Nanobody mutations at a site on the TipAS antibiotic-recognition domain

A binder at this site has to cover methionine, leucine and aromatic side chains while accommodating the charged and hydrogen-bonding groups that lie among them. The target is a TipAS antibiotic-recognition domain-containing protein from the Terrabacteria group, and the site spans helices and their connecting loops.

Target sequence: MAAEMNGIYRELAAIRHTDPRAQGAQTAIRKWFDFLNLHFGNYTPEAFKGLGQMYIEDSRFTKNIDQFGEGLATFMAAAMAEFANQTEE

Starting nanobody: QVQLVESGGGLVQAGGSLRLSCVVSGSLDDGDLLGWYRQAPGKQRELVAAINSGGAKIYVDSVKGRFTISKDNAKKTVYLQMNSLKPEDTADYFCNLQNLMNVDEVVWGQGTQVTVSS

This is the structural model for those sequences.
């Protein structure tokens, strides 16, 4: 579980400078969505978006996530929000 | 090792209120996310509400305006105040602790049953 989680964070960090709404970013963020749903139960698209907002509203969460790459929390928050918007369309 | 103990479940009439408590045994880290999940018979476990170390909160649409998540850091306790309860709120409610940087610190409670009668 920890290795899979860290792997997803590293994959997202490698593309964190790309457009979070693009297909590549959305494919990668779906892995994070699926990981959460597998291990923690169903996140609705709204709850997933809300979780992403927590990553950037709390500097302690931001600091922890950005250990994989500076700006990762911001990238993930944006990618998670777009994922929720696309799923609701 | 962290342990979670839920309490406060029970039988309540529709329109009533319950307050769930989750006592955390052990240390809480700044990266910890505490949440309430529920599982109705024949359904997958789903998030209800979550709160982070900074006090930011998530609610699913079906409970917004009716449920309030809160915490007391001194008591290491997370609460779910459930008002205006409906029969569809009937489920096992589980407390969860997760660390976004260390999945080995993911902990589930044993659950507390909430039954809402019409």
């Amino acid at each position: 579980m920890a290795a899979e989680m860290n792997g997803i964070y590293r994959e997202l960090a490698a593309i964190r400078h790309t457009d979070p709404r693009a297909q590549g970013a959305q494919t990668a963020i779906r892995k994070w969505f699926d990981f959460l749903n597998l291990h923690f139960g169903n996140y609705t698209p709204e709850a997933f978006k809300g979780l992403g907002q927590m990553y950037i509203e709390d500097s302690r969460f931001t600091k922890n996530i950005d250990q994989f790459g500076e700006g990762l929390a911001t990238f993930m928050a944006a990618a998670m929000a777009e994922f929720a918007n696309q799923t609701e369309e | 090792q962290v342990q979670l103990v839920e309490s406060g479940g029970g039988l309540v009439q529709a329109g009533g209120s319950l307050r769930l408590s989750c006592v955390v045994s052990g240390s809480l880290d700044d990266g910890d996310l505490l949440g309430w999940y529920r599982q109705a018979p024949g359904k997958q476990r789903e998030l209800v509400a979550a709160i982070n170390s900074g006090g930011a909160k998530i609610y699913v649409d079906s409970v917004k305006g009716r449920f309030t998540i809160s915490k007391d850091n001194a008591k290491k306790t997370v609460y779910l105040q459930m008002n205006s309860l409906k029969p569809e709120d009937t489920a096992d409610y589980f407390c969860n602790l997760q660390n976004l940087m260390n999945v080995d610190e993911v902990v589930w409670g044993q659950g507390t049953q909430v039954t809402v009668s019409s």

Every structure and binding outcome here is a computed prediction, with no measurement behind it. Residues are numbered sequentially along each chain, without an antibody numbering scheme. Each design is made from and compared with the reference, the best design so far, which is initially the starting nanobody.

Ser53 to Met, in CDR2, is predicted to be neutral. Serine hydrogen bonds to target Asp58, whereas methionine finds no lasting partner. Nanobody Lys64 also loses its salt bridge to target Glu46, among other shifts, so both polar contacts appear dispensable.

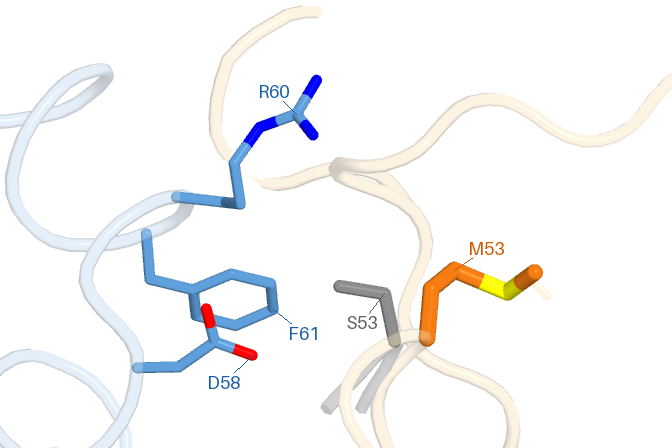
Ser53 to Met, with the old side chain gray, the new one orange, and target Asp58, Arg60 and Phe61 blue. In every panel, a dashed line is a polar contact in that particular model; the text goes by what most predictions agree on, which may be fewer bonds.

Leu33 to Glu, in CDR1, gives a poorer predicted binder. Leucine rests against target Met54 and Phe61. The mutant cannot be placed reliably on the target, so its contacts are unknown, but burying a carboxylate against these nonpolar groups is a likely cost.

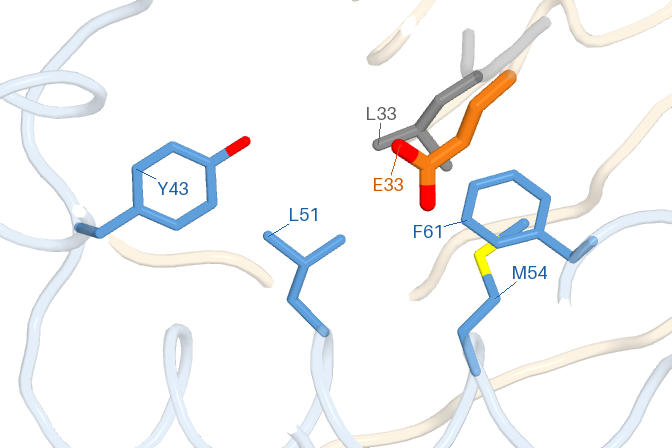
Leu33 to Glu, with target Tyr43, Leu51, Met54 and Phe61.

Ile58 to Asn, in CDR2, leaves predicted affinity about the same. Isoleucine lies along target Ala47, Gly50, Leu51 and Met54. Asparagine gives up Leu51 but hydrogen bonds to the Ala47 backbone, which may offset the lost nonpolar contact.

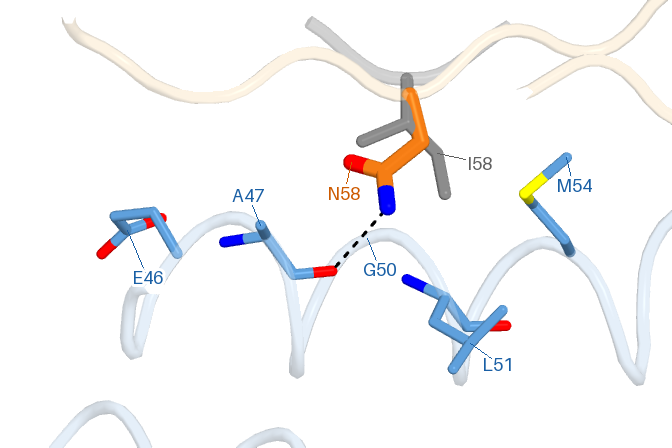
Ile58 to Asn, with target Ala47, Gly50, Leu51 and Met54.

Ser53 to Lys comes out level with the reference in the prediction. The hydrogen bond to target Asp58 disappears, and the new positive charge sits near target Arg60. Lysine may be flexible and solvated enough to soften that repulsion.

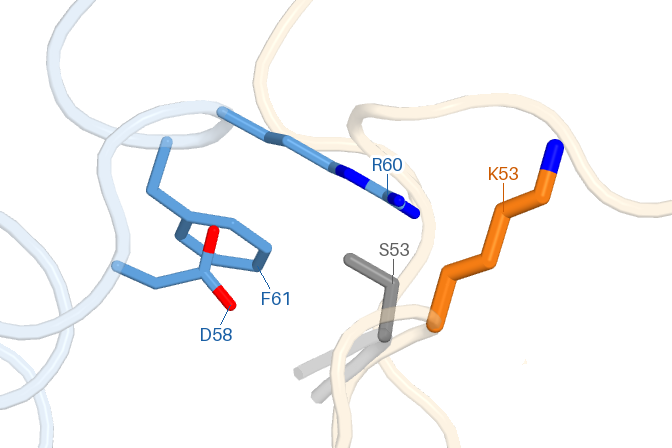
Ser53 to Lys, with target Asp58, Arg60 and Phe61.

Tyr59 to Ile, in CDR2, has little predicted effect. Neither side chain holds a contact with the target, which probably explains the tolerance. Elsewhere, nanobody Tyr37 and Gln98 gain hydrogen bonds while Lys64 loses its salt bridge.

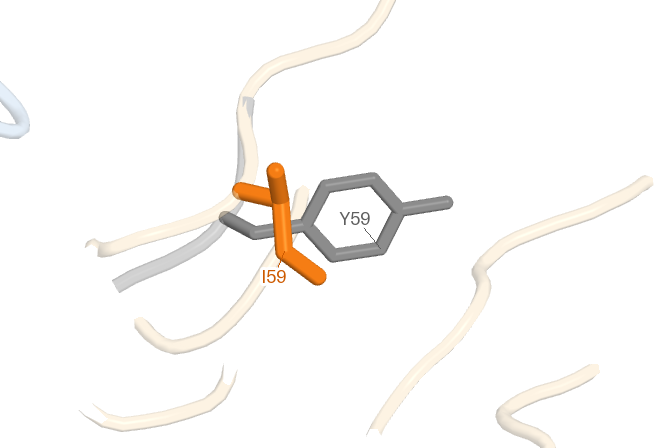
Tyr59 to Ile, with no target residue near enough to draw.

Ala56 to Val, also in CDR2, is neutral in the prediction. Both residues touch target Met54, so the added methyl groups reach no new partner, and nearby nanobody Ile58 loses contact with target Ala47.

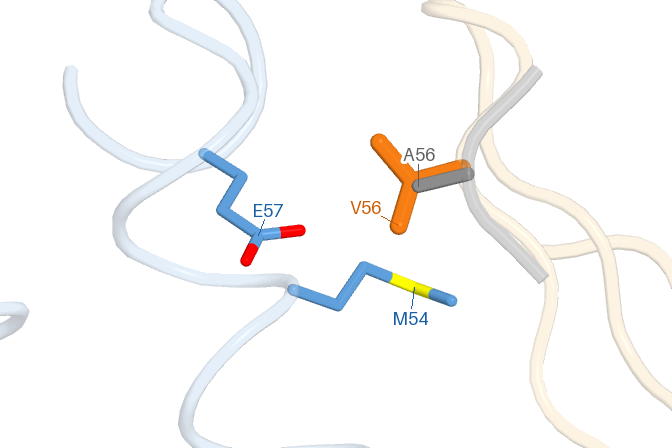
Ala56 to Val, with target Met54 and Glu57.

With Leu100 to Thr, in CDR3, predicted affinity is essentially unchanged. The shorter threonine loses leucine's contacts with target Tyr55 and Phe61 but keeps the backbone hydrogen bond to target Tyr9. Leucine's packing against these rings therefore seems to contribute little on balance.

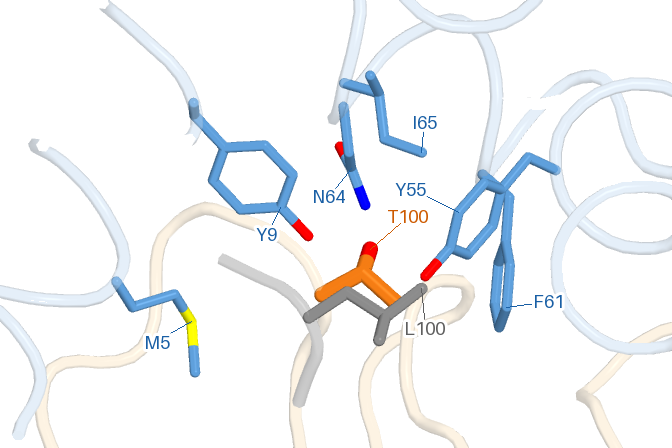
Leu100 to Thr, with target Tyr9, Tyr55 and Phe61.

Tyr59 to Ile combined with Leu100 to Glu is predicted to be neutral. Ile59 again has no stable partner, while Glu100 retains the backbone bond to target Tyr9 and the contact with target Phe61, losing Tyr55. Position 100 thus accommodates glutamate in this pairing, unlike position 33, although both border the same target phenylalanine.

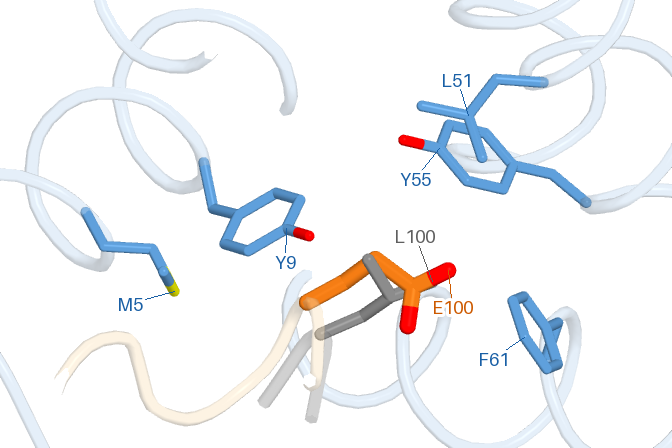
Leu100 to Glu, with target Tyr9, Tyr55 and Phe61.

Ala50 to Asp, in CDR2, comes out neither ahead nor behind in the prediction. Alanine only grazes target Met54, whereas aspartate hydrogen bonds to target Tyr43. The new bond may simply repay the cost of stripping water from the carboxylate.

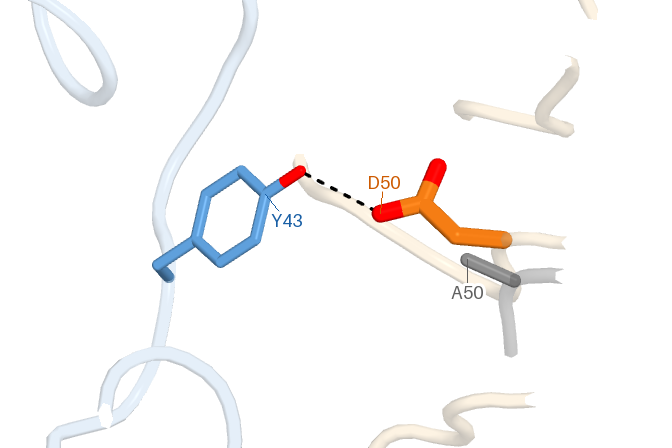
Ala50 to Asp, with target Tyr43.

Leu33 to Gln decreases predicted affinity. Where leucine sits against target Met54 and Phe61, the glutamine design yields no trustworthy binding arrangement. Glutamine is uncharged, so charge alone is unlikely to explain the glutamate result, and the loss of a hydrophobic side chain fits both.

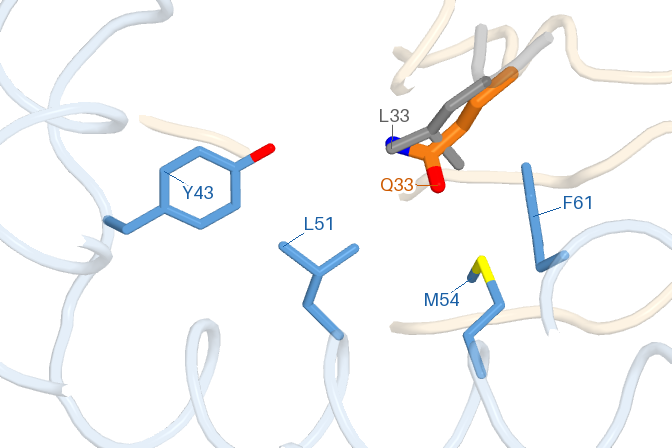
Leu33 to Gln, with target Tyr43, Leu51, Met54 and Phe61.

Gly54 to Asn, in CDR2, makes little difference to predicted binding. Glycine's backbone hydrogen bond to target Asp58 gives way to packing against the same residue, apparently an even exchange.

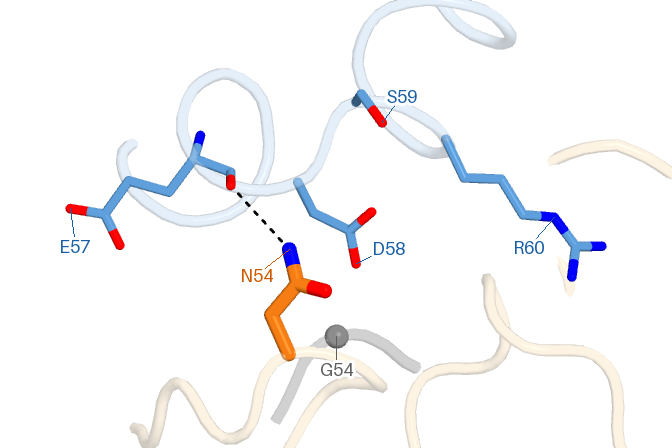
Gly54 to Asn, with target Glu57, Asp58, Ser59 and Arg60.

Leu33 to Tyr is predicted to bind about as well as the reference. Tyrosine keeps the contact with target Phe61 and loses that with target Met54. Its ring presumably supplies the nonpolar surface that glutamate and glutamine lack.

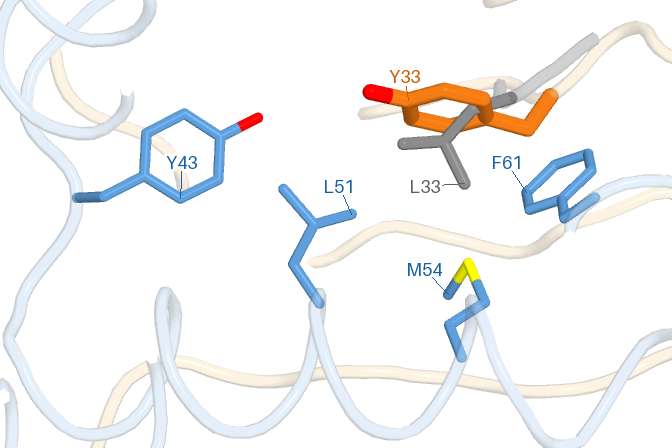
Leu33 to Tyr, with target Tyr43, Leu51, Met54 and Phe61.

Gly54 to Leu leaves predicted affinity roughly where it is. Like asparagine, leucine replaces the backbone bond to target Asp58 with packing, and nanobody Leu33 loses contact with target Phe61. Position 54 appears to have room for either polar or nonpolar side chains.

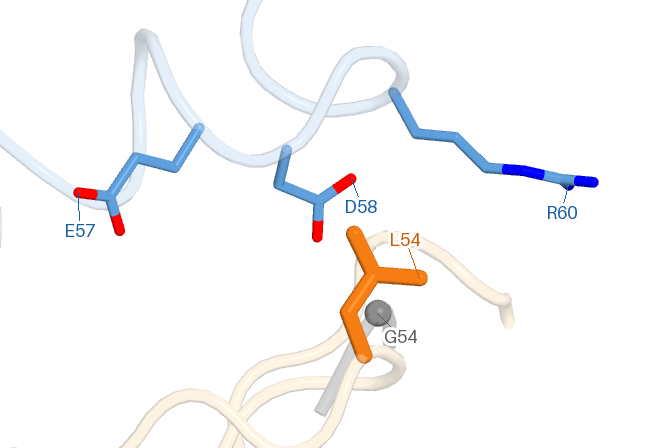
Gly54 to Leu, with target Glu57, Asp58 and Arg60.

Asp104 to Asn, in CDR3, is predicted to be neutral. Aspartate just brushes target Ala2, and asparagine is similarly marginal against target Met1 and Ala2. Charge probably matters little at so peripheral a position. The starting nanobody remains the reference.

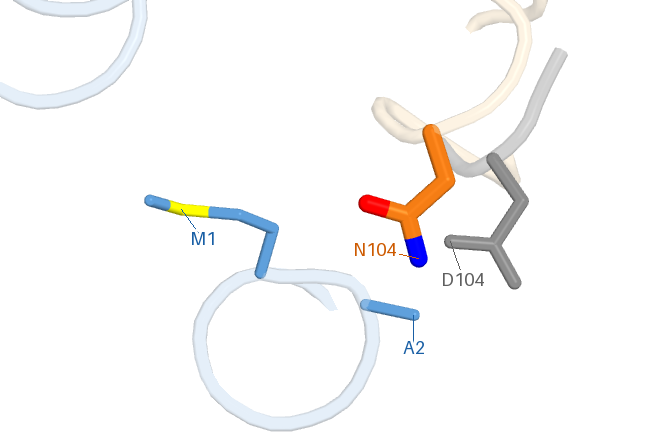
Asp104 to Asn, with target Met1 and Ala2.

Asp30 to Thr, in CDR1, gives a better predicted binder and becomes the reference. Both side chains lie against target Arg60, and the only added contact is between framework Tyr37 and target Gly41. The contacts do not readily explain the gain, particularly as a negative charge is removed beside an arginine.

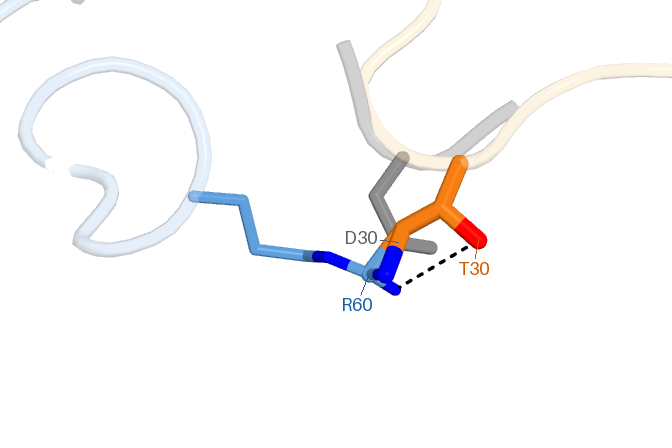
Asp30 to Thr, with target Arg60.

Gly54 to Gln together with Val103 to Ile, made on the Thr30 background, matches the reference in the prediction and is not kept. Glutamine settles against target Asp58, which glycine only skims in this reference. In CDR3, isoleucine retains valine's contact with target Met5 but loses Met1 and Ala2. The two effects may each be small or may cancel.

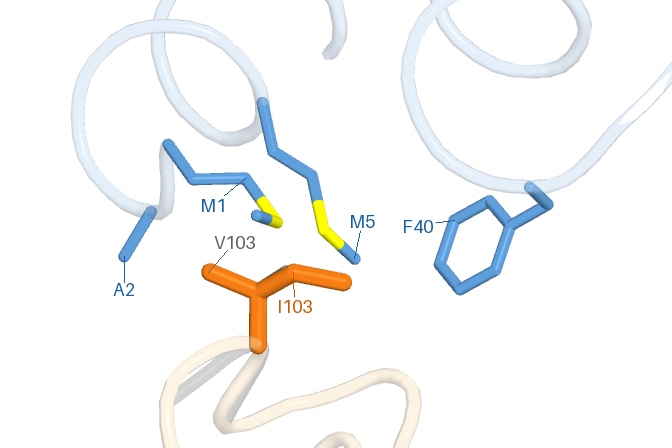
Val103 to Ile, with target Met1, Ala2, Met5 and Phe40.

Val103 to Tyr is predicted to be deleterious. Tyrosine keeps target Met1 and Met5, loses Ala2, and reaches Phe35, His39 and Phe40, with a hydrogen bond to His39. Meanwhile nanobody Tyr37 parts from target Gly41, and nanobody Gln44 loses its hydrogen bond to target Asn42. The ring, bulkier than valine or isoleucine, may gain its local contacts by disturbing the fit of the framework.

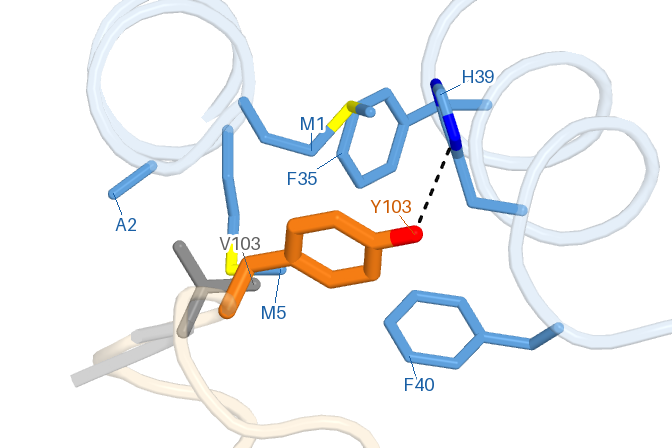
Val103 to Tyr, with target Met1, Met5, Phe35, His39 and Phe40.

Asn52 to Ser with Leu100 to Arg comes out ahead in the prediction, and both join Thr30 in the reference. In CDR2, serine preserves asparagine's hydrogen bond to target Asp58 and its contacts with Met54 and Phe61, and also packs against Asp58. Arginine keeps target Phe61 but trades Tyr55 for packing and a hydrogen bond with Tyr9, a role suited to its long stem and polar tip. Elsewhere, nanobody Asp32 gains a hydrogen bond to target Asn64, and nanobody Val103 loses target Met5. Neither mutation is tested alone, so the gain belongs to the pair.

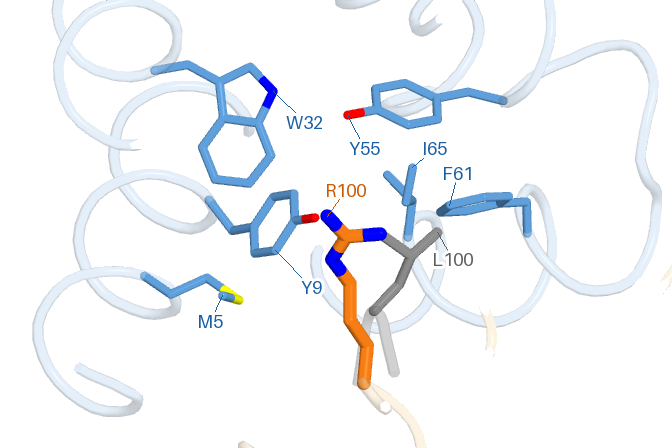
Leu100 to Arg, with target Met5, Tyr9, Tyr55 and Phe61.

Leu33 to Phe increases predicted affinity by a large margin and is carried forward. Phenylalanine keeps the contact with target Phe61 and reaches Leu51 in place of Met54, while nanobody Ser53 regains a hydrogen bond to target Asp58. A large, wholly nonpolar ring plausibly fills this hydrophobic patch better than leucine, consistent with the poorer predictions for glutamate and glutamine. Tyrosine's hydroxyl may cancel the benefit of its ring, although that design has an earlier background and the comparison is indirect.

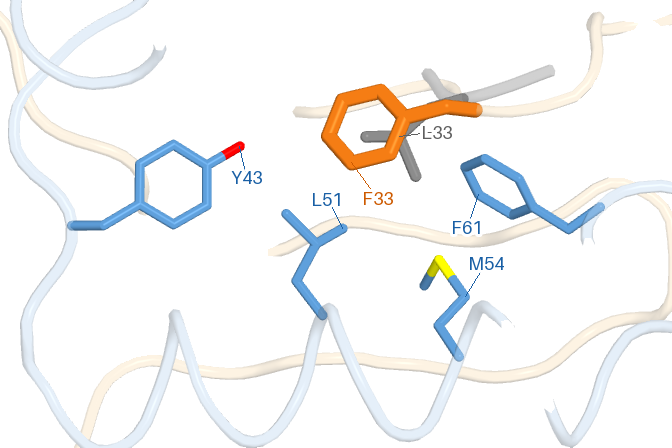
Leu33 to Phe, with target Tyr43, Leu51, Met54 and Phe61.

The best design overall carries Asp30 to Thr, Leu33 to Phe, Asn52 to Ser and Leu100 to Arg. It is a far better predicted binder than the starting nanobody, and its interface is modelled with confidence.

Final sequence: QVQLVESGGGLVQAGGSLRLSCVVSGSLDTGDFLGWYRQAPGKQRELVAAISSGGAKIYVDSVKGRFTISKDNAKKTVYLQMNSLKPEDTADYFCNLQNRMNVDEVVWGQGTQVTVSS

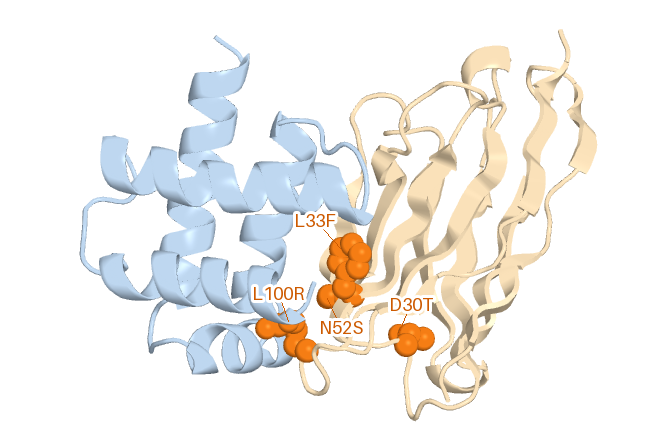
The whole final complex, with the target pale blue, the nanobody pale orange and the mutated side chains as orange spheres.

The predictions favor a binder that covers the target's hydrophobic surfaces and pairs with the polar groups beside them. In the final model, nanobody Phe33 meets target Leu51 and Phe61, and nanobody Ala56 and Ile58 cover target Met54. Nanobody Tyr37, Asn96, Gln98, Val106 and Trp108 surround target Phe40, while the backbones of nanobody Arg45 and Leu47 bond to that of target Asn42. Nanobody Asp29 and Asp32 form salt bridges with target Arg60. These partners of Phe40, Asn42 and Arg60 are never mutated, so their importance is inferred from structure alone.

On the nanobody, the clearest predicted preference is for a hydrophobic side chain at position 33, with phenylalanine the best of those tried. Threonine is favored at 30, as is the combination of a small hydrogen-bonding serine at 52 with arginine at 100. Positions 50, 53, 54, 56, 58, 59 and 104 accept the substitutions tried without predicted gain. The predictions argue against glutamate or glutamine at 33 and against a bulky tyrosine at 103, where a compact aliphatic side chain fares better.